Side-chain replacements in a nanobody against a YbaB/EbfC family protein

The target was a YbaB/EbfC family nucleoid-associated protein from Micromonosporaceae, or possibly one domain of it.

Target sequence: MTGPKFDFEDIVKTALSYRDQMAAARSELERALITGRSEDGTVTVLCNGMGRVSAVKVDPRVFDERDRDKLQQAILEAIRAAGTNAGNLVGQRMGEVEVSLS

Starting nanobody, numbered sequentially along the chain: QVQLQESGGGLVQAGSSLRLACAATGSILSVYDVGWYRQAPGKQRGMVAIIYSVGSTSYADSVKGRFTISRDNAKNTVYLQMNSLKPEDTATYYCHAENWGLLENVLESDDYWGQGTQVTVSS

The two are predicted to dock like this:
């Protein structure tokens, strides 16, 4: 004779809440507008929280400089920055779900 | 019309601290990616720090651990706290703000630059 046991209905309710919160977080991430910028500021990449790229902006001064290697490096930097920012947002939103269920 | 005004620059000795401010009028800065860039004579302009609208921050390797970017939404201002200043930090510092959004289902961006504030660090 012990105190309350695992309540199966409470376990199921918690699991369904987790599923619903995860779906909401995923939907939010898909609609997010996340940028990443090269170190020299000449390239900006826009993606969503899932990492899908939707836009790239290149500063016109790039064409005046005519430096292909520098532009390629800036593009890579901007893509990496956008990916990092998207990953940070994913980590933040998933952490919030875990806390709300604890 | 968004206008950015930098302040807080000056002449200081190595090891000193300065705090730059970028105040905006004409729009709410919290929806912008806001960054500090610097340009020394004969050098290309480079990113120093950026605070993205989603809250993430990024720093140039040369300033990590010494500089901190922050946002005060109540004052519509972004700050760059610069500690342990070195002579190689001497440059004109520019504030930059860029906003991405959907307007009528078209992806749009606007960006603005301040006029710059001088930071000079003597050895």
């Amino acid at each position: 004779m012990t105190g309350p046991k695992f309540d199966f209905e409470d376990i199921v309710k918690t699991a369904l809440s987790y599923r619903d919160q995860m779906a909401a977080a995923r939907s939010e991430l898909e609609r997010a507008l996340i940028t990443g910028r090269s170190e020299d500021g000449t390239v900006t990449v826009l993606c969503n929280g899932m990492g899908r790229v939707s836009a790239v902006k290149v500063d016109p001064r790039v064409f005046d400089e005519r430096d292909r290697d520098k532009l390629q490096q800036a593009i890579l930097e901007a893509i990496r920055a956008a990916g990092t920012n998207a990953g940070n947002l994913v980590g933040q939103r998933m952490g919030e779900v875990e806390v709300s269920l604890s | 019309q968004v206008q950015l005004q930098e302040s807080g620059g000056g002449l200081v000795q190595a090891g000193s601290s300065l705090r730059l401010a970028c105040a905006a009028t004409g729009s709410i800065l919290s929806v912008y990616d806001v960054g500090w860039y610097r340009q020394a004579p004969g050098k290309q302009r480079g990113m120093v720090a950026i605070i993205y609208s989603v809250g993430s921050t990024s720093y140039a390797d040369s300033v990590k651990g010494r500089f901190t970017i922050s946002r005060d939404n109540a004052k519509n201002t972004v700050y760059l706290q610069m500690n342990s200043l070195k002579p190689e930090d001497t440059a004109t510092y520019y504030c930059h703000a860029e906003n991405w959004g959907l307007l009528e289902n078209v992806l749009e961006s606007d960006d603005y630059w301040g006029q710059g504030t001088q930071v000079t660090v003597s050895s």

Binding was never measured, and every structure and effect described here came from a predictive model.

1. The first design made the replacement V106R in CDR3 of the starting nanobody, which served as the template (the best design so far). V106 had no lasting contact with the target. The predicted effect on binding was neutral, and the template was kept. R106 found no steady partner either, which probably explains the indifference. Elsewhere, binder Y37 gained a hydrogen bond to target R37, without evident benefit.

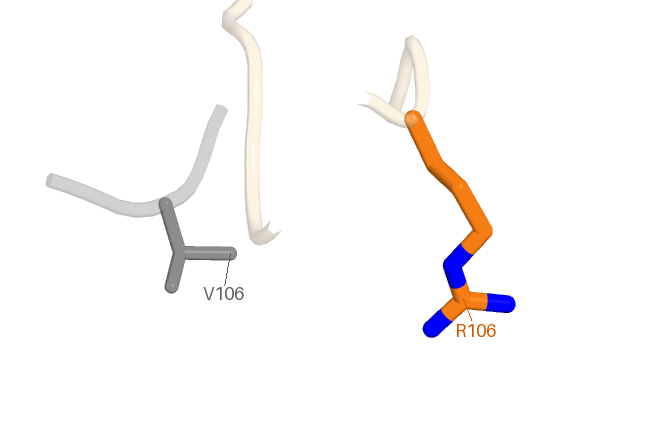
V106R, with the old binder laid onto the new pose, the old side chain in gray and the new in orange; target residues, blue in these close-ups, are too distant to be drawn. Dashes in these pictures mark polar contacts in a single prediction; the discussion ignores those that don't recur across predictions.

2. E98Y replaced a CDR3 glutamate that lay against target R37 and formed salt bridges with both R37 and K57. The replacement appeared detrimental to predicted binding and was dropped. The model could not place this variant with confidence, so its contacts were unknown. Tyrosine is bulky and uncharged, and the likely cost was the loss of a negative partner for two basic side chains.

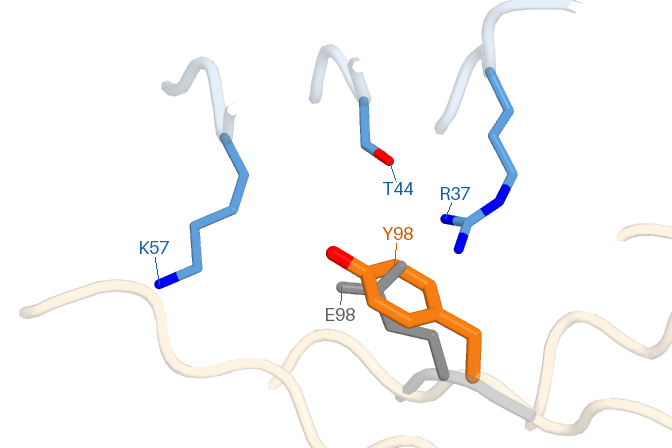
E98Y with target R37, T44 and K57.

3. L102V shortened a CDR3 side chain that only grazed target L33. Computed binding held steady, and the template stayed. V102 made no persistent contact, while the hydrogen bond from binder Y37 to target R37 appeared again. The leucine's faint touch had apparently been worth little.

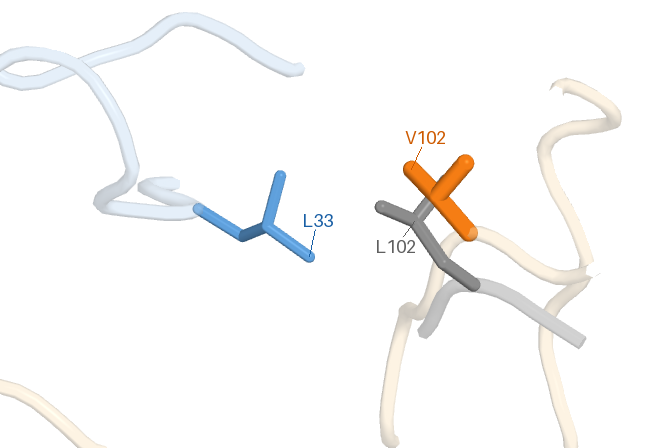
L102V with target L33.

4. Y52N altered a CDR2 tyrosine that rested on target T35 and G36 in a strand and N85 in a helix, and also hydrogen-bonded to the backbone of R37. The model suggested that this binder might well hold the target less avidly, and it was set aside. No reliable pose emerged. Asparagine can form hydrogen bonds, but it probably lacked the reach and broad face needed to span strand and helix.

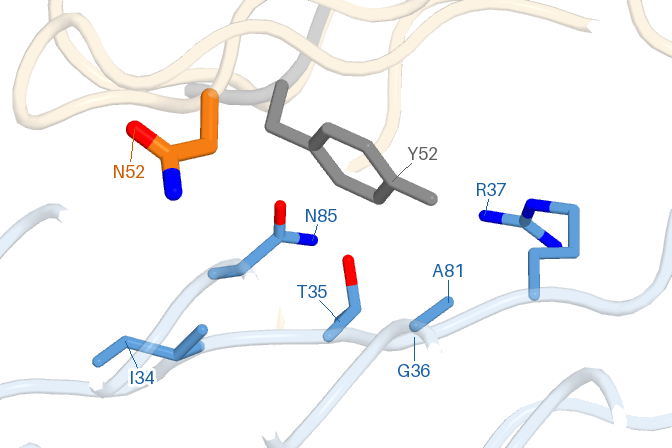
Y52N with target I34, T35, G36, R37, A81 and N85.

5. E98N put a neutral amide in place of the glutamate paired with target R37 and K57. The variant was predicted to lose affinity and was not kept. Its position on the target was uncertain. A small polar residue had now fallen short here just as a large aromatic one had, which pointed to the missing charge as the common cause.

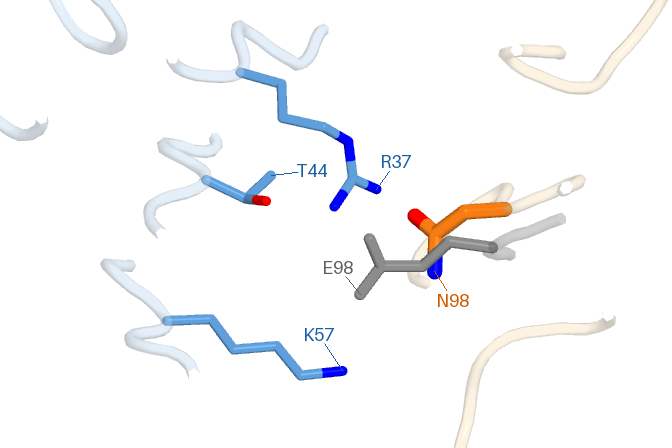
E98N with target R37, T44 and K57.

6. Y52H offered a smaller ring in place of the tyrosine lying across target T35, G36 and N85. Judged against the template, the computed effect was a large reduction in binding, and the tyrosine stayed. The model settled on no trustworthy arrangement. Aromatic character alone seemed insufficient, perhaps because histidine is shorter, more polar and without the hydroxyl at tyrosine's tip.

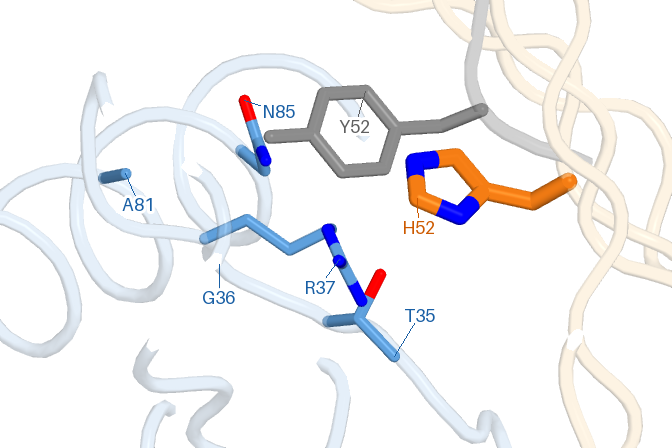
Y52H with target T35, G36, R37, A81 and N85.

7. L107E introduced an acid in CDR3, where leucine had packed against L46 and S54 on the target's strands. In the prediction this appeared harmful to binding, and it was discarded. The variant could not be positioned reliably. A carboxylate is costly to strip of water, so it was probably a poor neighbor for the hydrophobic L46.

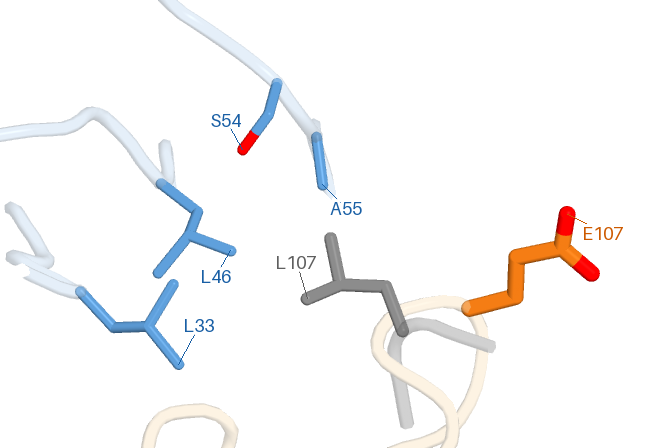
L107E, with the variant laid onto the earlier design's pose, beside target L33, L46, S54 and A55.

8. Y52T exchanged the tyrosine that covered target T35, G36 and N85 for a short, branched residue. Predicted binding worsened, and the template was retained. The pose was again in doubt. Threonine keeps a hydroxyl but holds it close to the main chain, so it could presumably neither fill the ring's space nor reach the backbone of target R37.

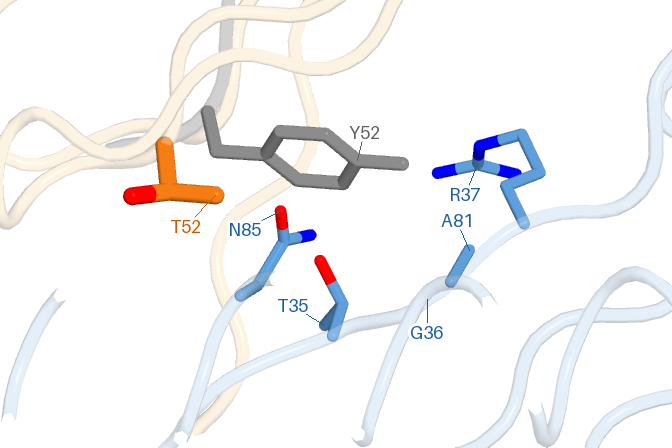
Y52T with target T35, G36, R37, A81 and N85.

9. G101L added a hydrophobic side chain to a CDR3 glycine that just brushed target L33. The resulting binder was expected to bind much as before and was not adopted. L101 formed no stable contact. The loop evidently tolerated a side chain here, but a nearby target leucine did not guarantee hydrophobic packing.

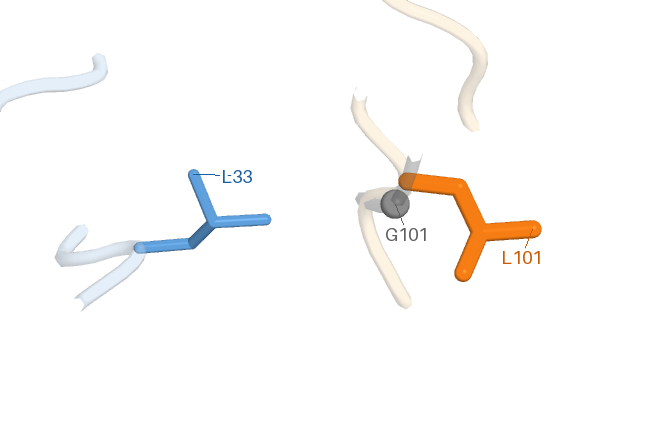
G101L with target L33.

10. E104D shortened a CDR3 acid that had no consistent contact with the target. The variant was predicted to keep the affinity of the template, which remained in place. D104 also stayed clear of the target, as might be expected of a conservative change outside the contact surface.

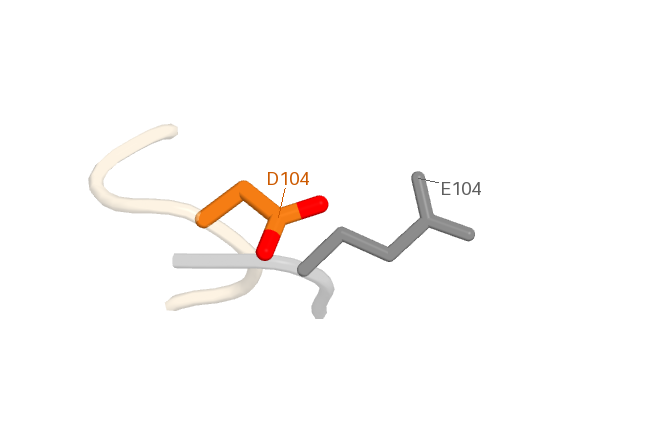
E104D, with no target residue near enough to be drawn.

11. Y52K placed a flexible, positive side chain where tyrosine had met target T35, G36, N85 and the R37 backbone. The modelled effect on binding was a large reduction, and the design was rejected. No dependable pose was found. Lysine has length but no flat face, and its charge may have been unwelcome near target R37. Taken together, the replacements at 52 suggested a need for tyrosine's particular combination of size, shape and hydrogen bonding.

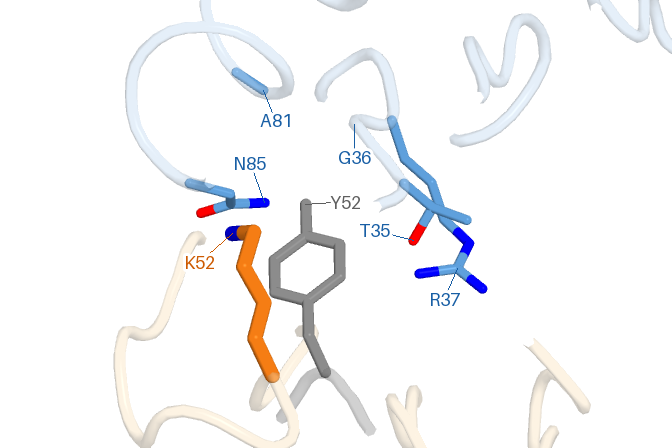
Y52K with target T35, G36, R37, A81 and N85.

12. G101K put lysine at the glycine that lightly touched target L33. It appeared beneficial to predicted binding, and this design became the template. K101 still only skimmed L33, so the contacts did not explain the gain. Since leucine had been neutral here, simply replacing a flexible glycine was unlikely to be the whole reason.

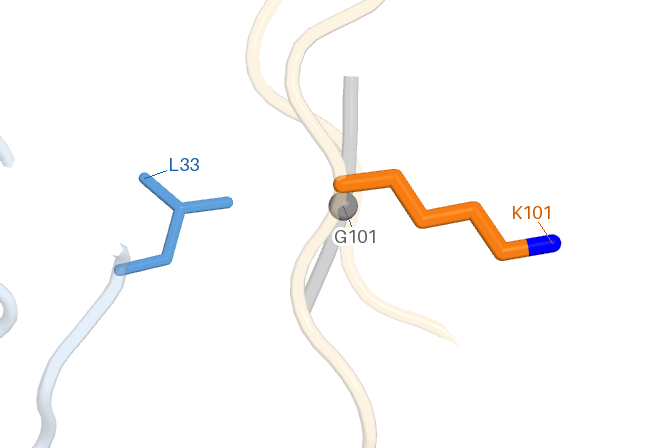
G101K with target L33.

13. D33Y, made on the template carrying K101, replaced a CDR1 aspartate that hydrogen-bonded to target T35. Computed binding worsened sharply, and the aspartate was kept. The model gave no credible placement for the variant. The large ring may have crowded the strand and disrupted that hydrogen bond. It also removed a charge that had paired with target R37 in the starting design, so size and charge could not be separated.

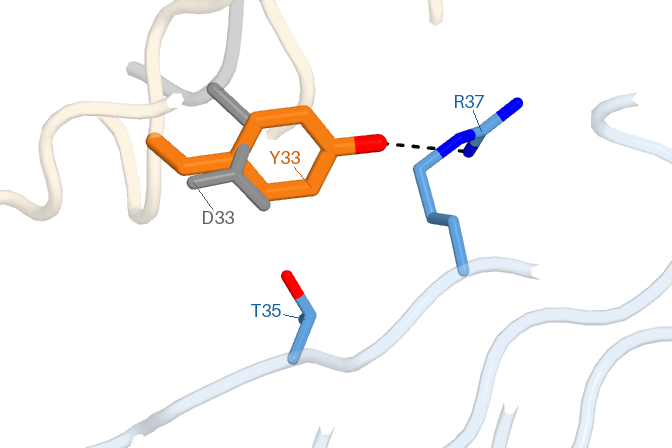
D33Y with target T35 and R37.

14. L107Y put an aromatic ring in place of the leucine resting on target L46 and S54. The model indicated that this binder might well bind more avidly, and it became the template, with K101 and Y107. The tyrosine kept both contacts and extended to target L33. Elsewhere, binder S109 gained a hydrogen bond to target K57, and binder M47 a backbone-to-backbone one with target E39. The ring probably covered more of the hydrophobic patch that had seemed to disfavor glutamate.

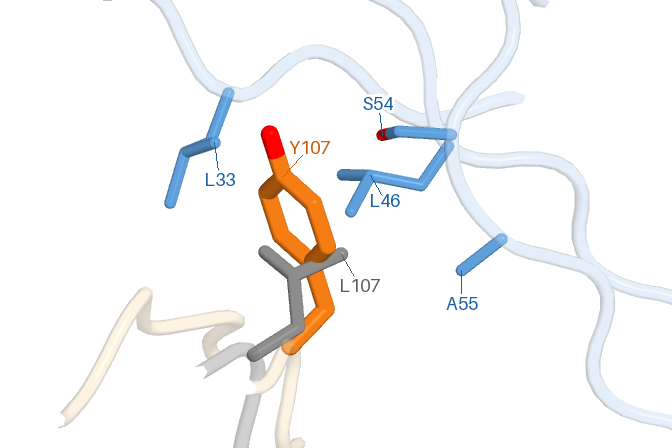
L107Y with target L33, L46, S54 and A55.

15. Y107T shrank the tyrosine that now lay over target L33, L46 and S54. The variant was predicted to lose affinity, so Y107 stayed. Threonine touched target L46 and A55 but not L33 or S54, and binder S56 lost a hydrogen bond to target N88. The result fitted the idea that this position rewards a broad, largely nonpolar surface.

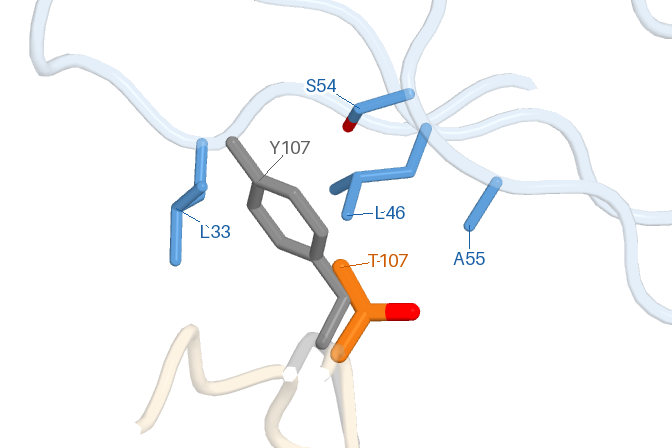
Y107T with target L33, L46, S54 and A55.

16. Y32N replaced a CDR1 tyrosine that had no regular contact with the target. Its predicted effect on binding was an improvement, and N32 joined K101 and Y107 in the template. The asparagine hydrogen-bonded to the backbone of target L33 and packed against T35, while binder D33 regained its salt bridge with target R37. Hydrogen bonds from binder M47 to target E39 and from binder S56 to target N88 were lost. A compact amide probably fitted against the target's main chain where the ring could not, outweighing those losses.

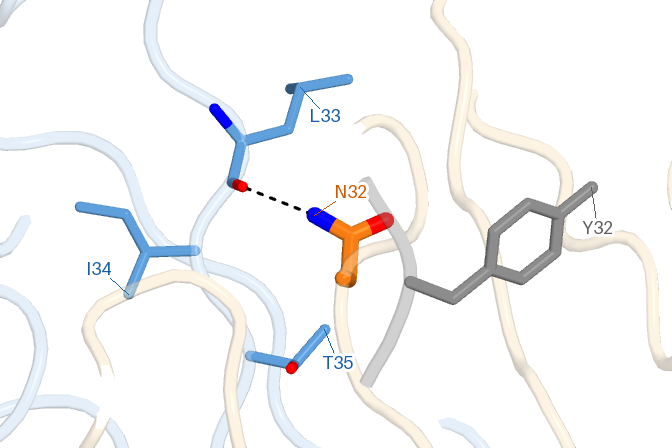
Y32N with target L33, I34 and T35.

17. W100Q replaced the CDR3 tryptophan that spread across target T35, L46, A55 and K57. It appeared strongly detrimental to modelled binding and was dropped. Q100 retained only the contact with T35. Binder N32 lost its hold on target L33 and T35, binder V54 left target L89, and binder R45 came close to the like-charged target R61. The hydrogen bonds of binder M47 and S56 returned but did not compensate. The broad indole probably anchored the binder on the strands, and its removal seemed to shift the wider interface.

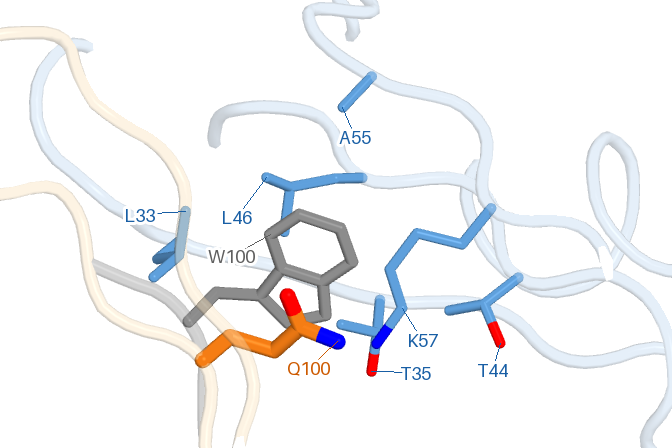
W100Q with target L33, T35, T44, L46, A55 and K57.

18. E98D shortened the acid that bridged target R37 and K57 by one carbon. Predicted binding was about the same, and the template kept its glutamate. D98 preserved both salt bridges. Set beside the tyrosine and asparagine variants, this suggested that negative charge mattered more than exact length, perhaps because arginine and lysine are flexible enough to adjust.

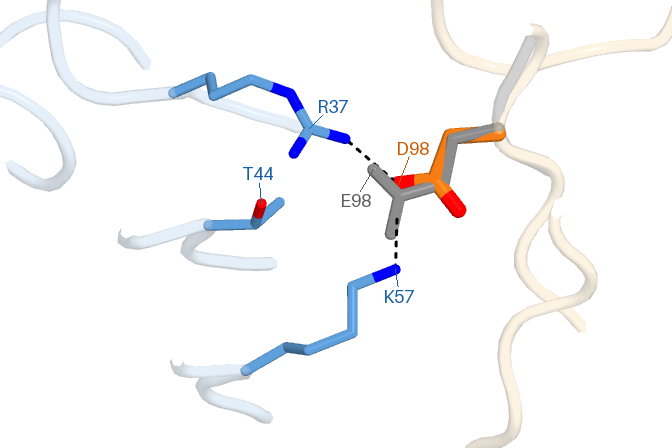
E98D with target R37, T44 and K57.

19. Y59E introduced an acid at a CDR2 tyrosine that made no sustained contact with the target. By the prediction, this binder might well bind more avidly, and the replacement was carried forward. E59 made only marginal contact with target E39, itself an acid, so the contacts offered no explanation for the improvement.

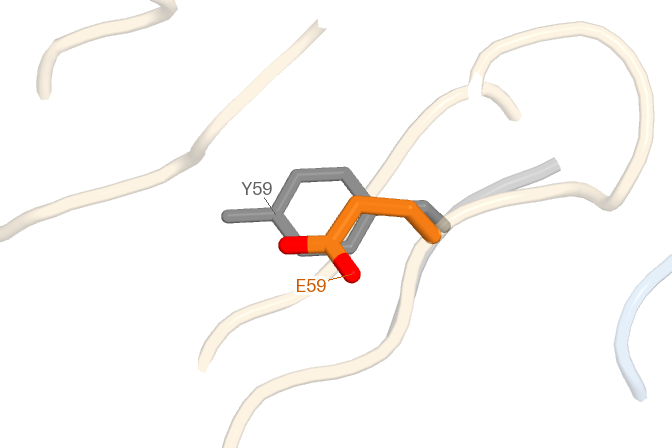
Y59E, with no target residue close enough to be shown.

The best design overall combined Y32N, Y59E, G101K and L107Y. It was predicted to bind far better than the starting nanobody, and its interface was modelled with confidence.

Final sequence: QVQLQESGGGLVQAGSSLRLACAATGSILSVNDVGWYRQAPGKQRGMVAIIYSVGSTSEADSVKGRFTISRDNAKNTVYLQMNSLKPEDTATYYCHAENWKLLENVYESDDYWGQGTQVTVSS

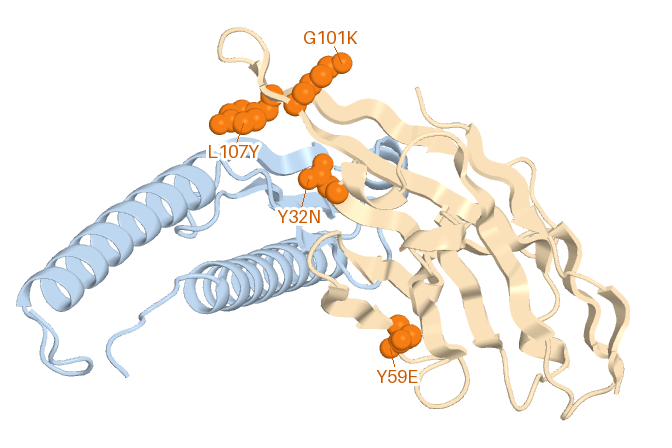
The whole final complex, with the target in pale blue, the binder in pale orange and the side chains that differ from the start as orange spheres.

The predictions favored a binder that met the target's basic pair, R37 and K57, with acids. Either glutamate or aspartate served at binder position 98. In the final model, binder D33 also paired with target R37 and hydrogen-bonded to T35, and binder D111 paired with target K57.

They also favored broad aromatic side chains at three binder positions: Y52 across target T35, G36 and N85, W100 over T35, L46, A55 and K57, and Y107 over L33, L46 and S54. At position 32, a small amide able to bond to the target's L33 backbone was preferred to tyrosine. K101 and E59 were favored for reasons the contacts left unclear, while the replacements tried at 102, 104 and 106 made little difference.

The changes to avoid, according to the predictions, were removing the charge at binder position 98, putting a bulky neutral ring at 33, giving up the tyrosine at 52 or the tryptophan at 100, and placing a small polar or acidic residue at 107.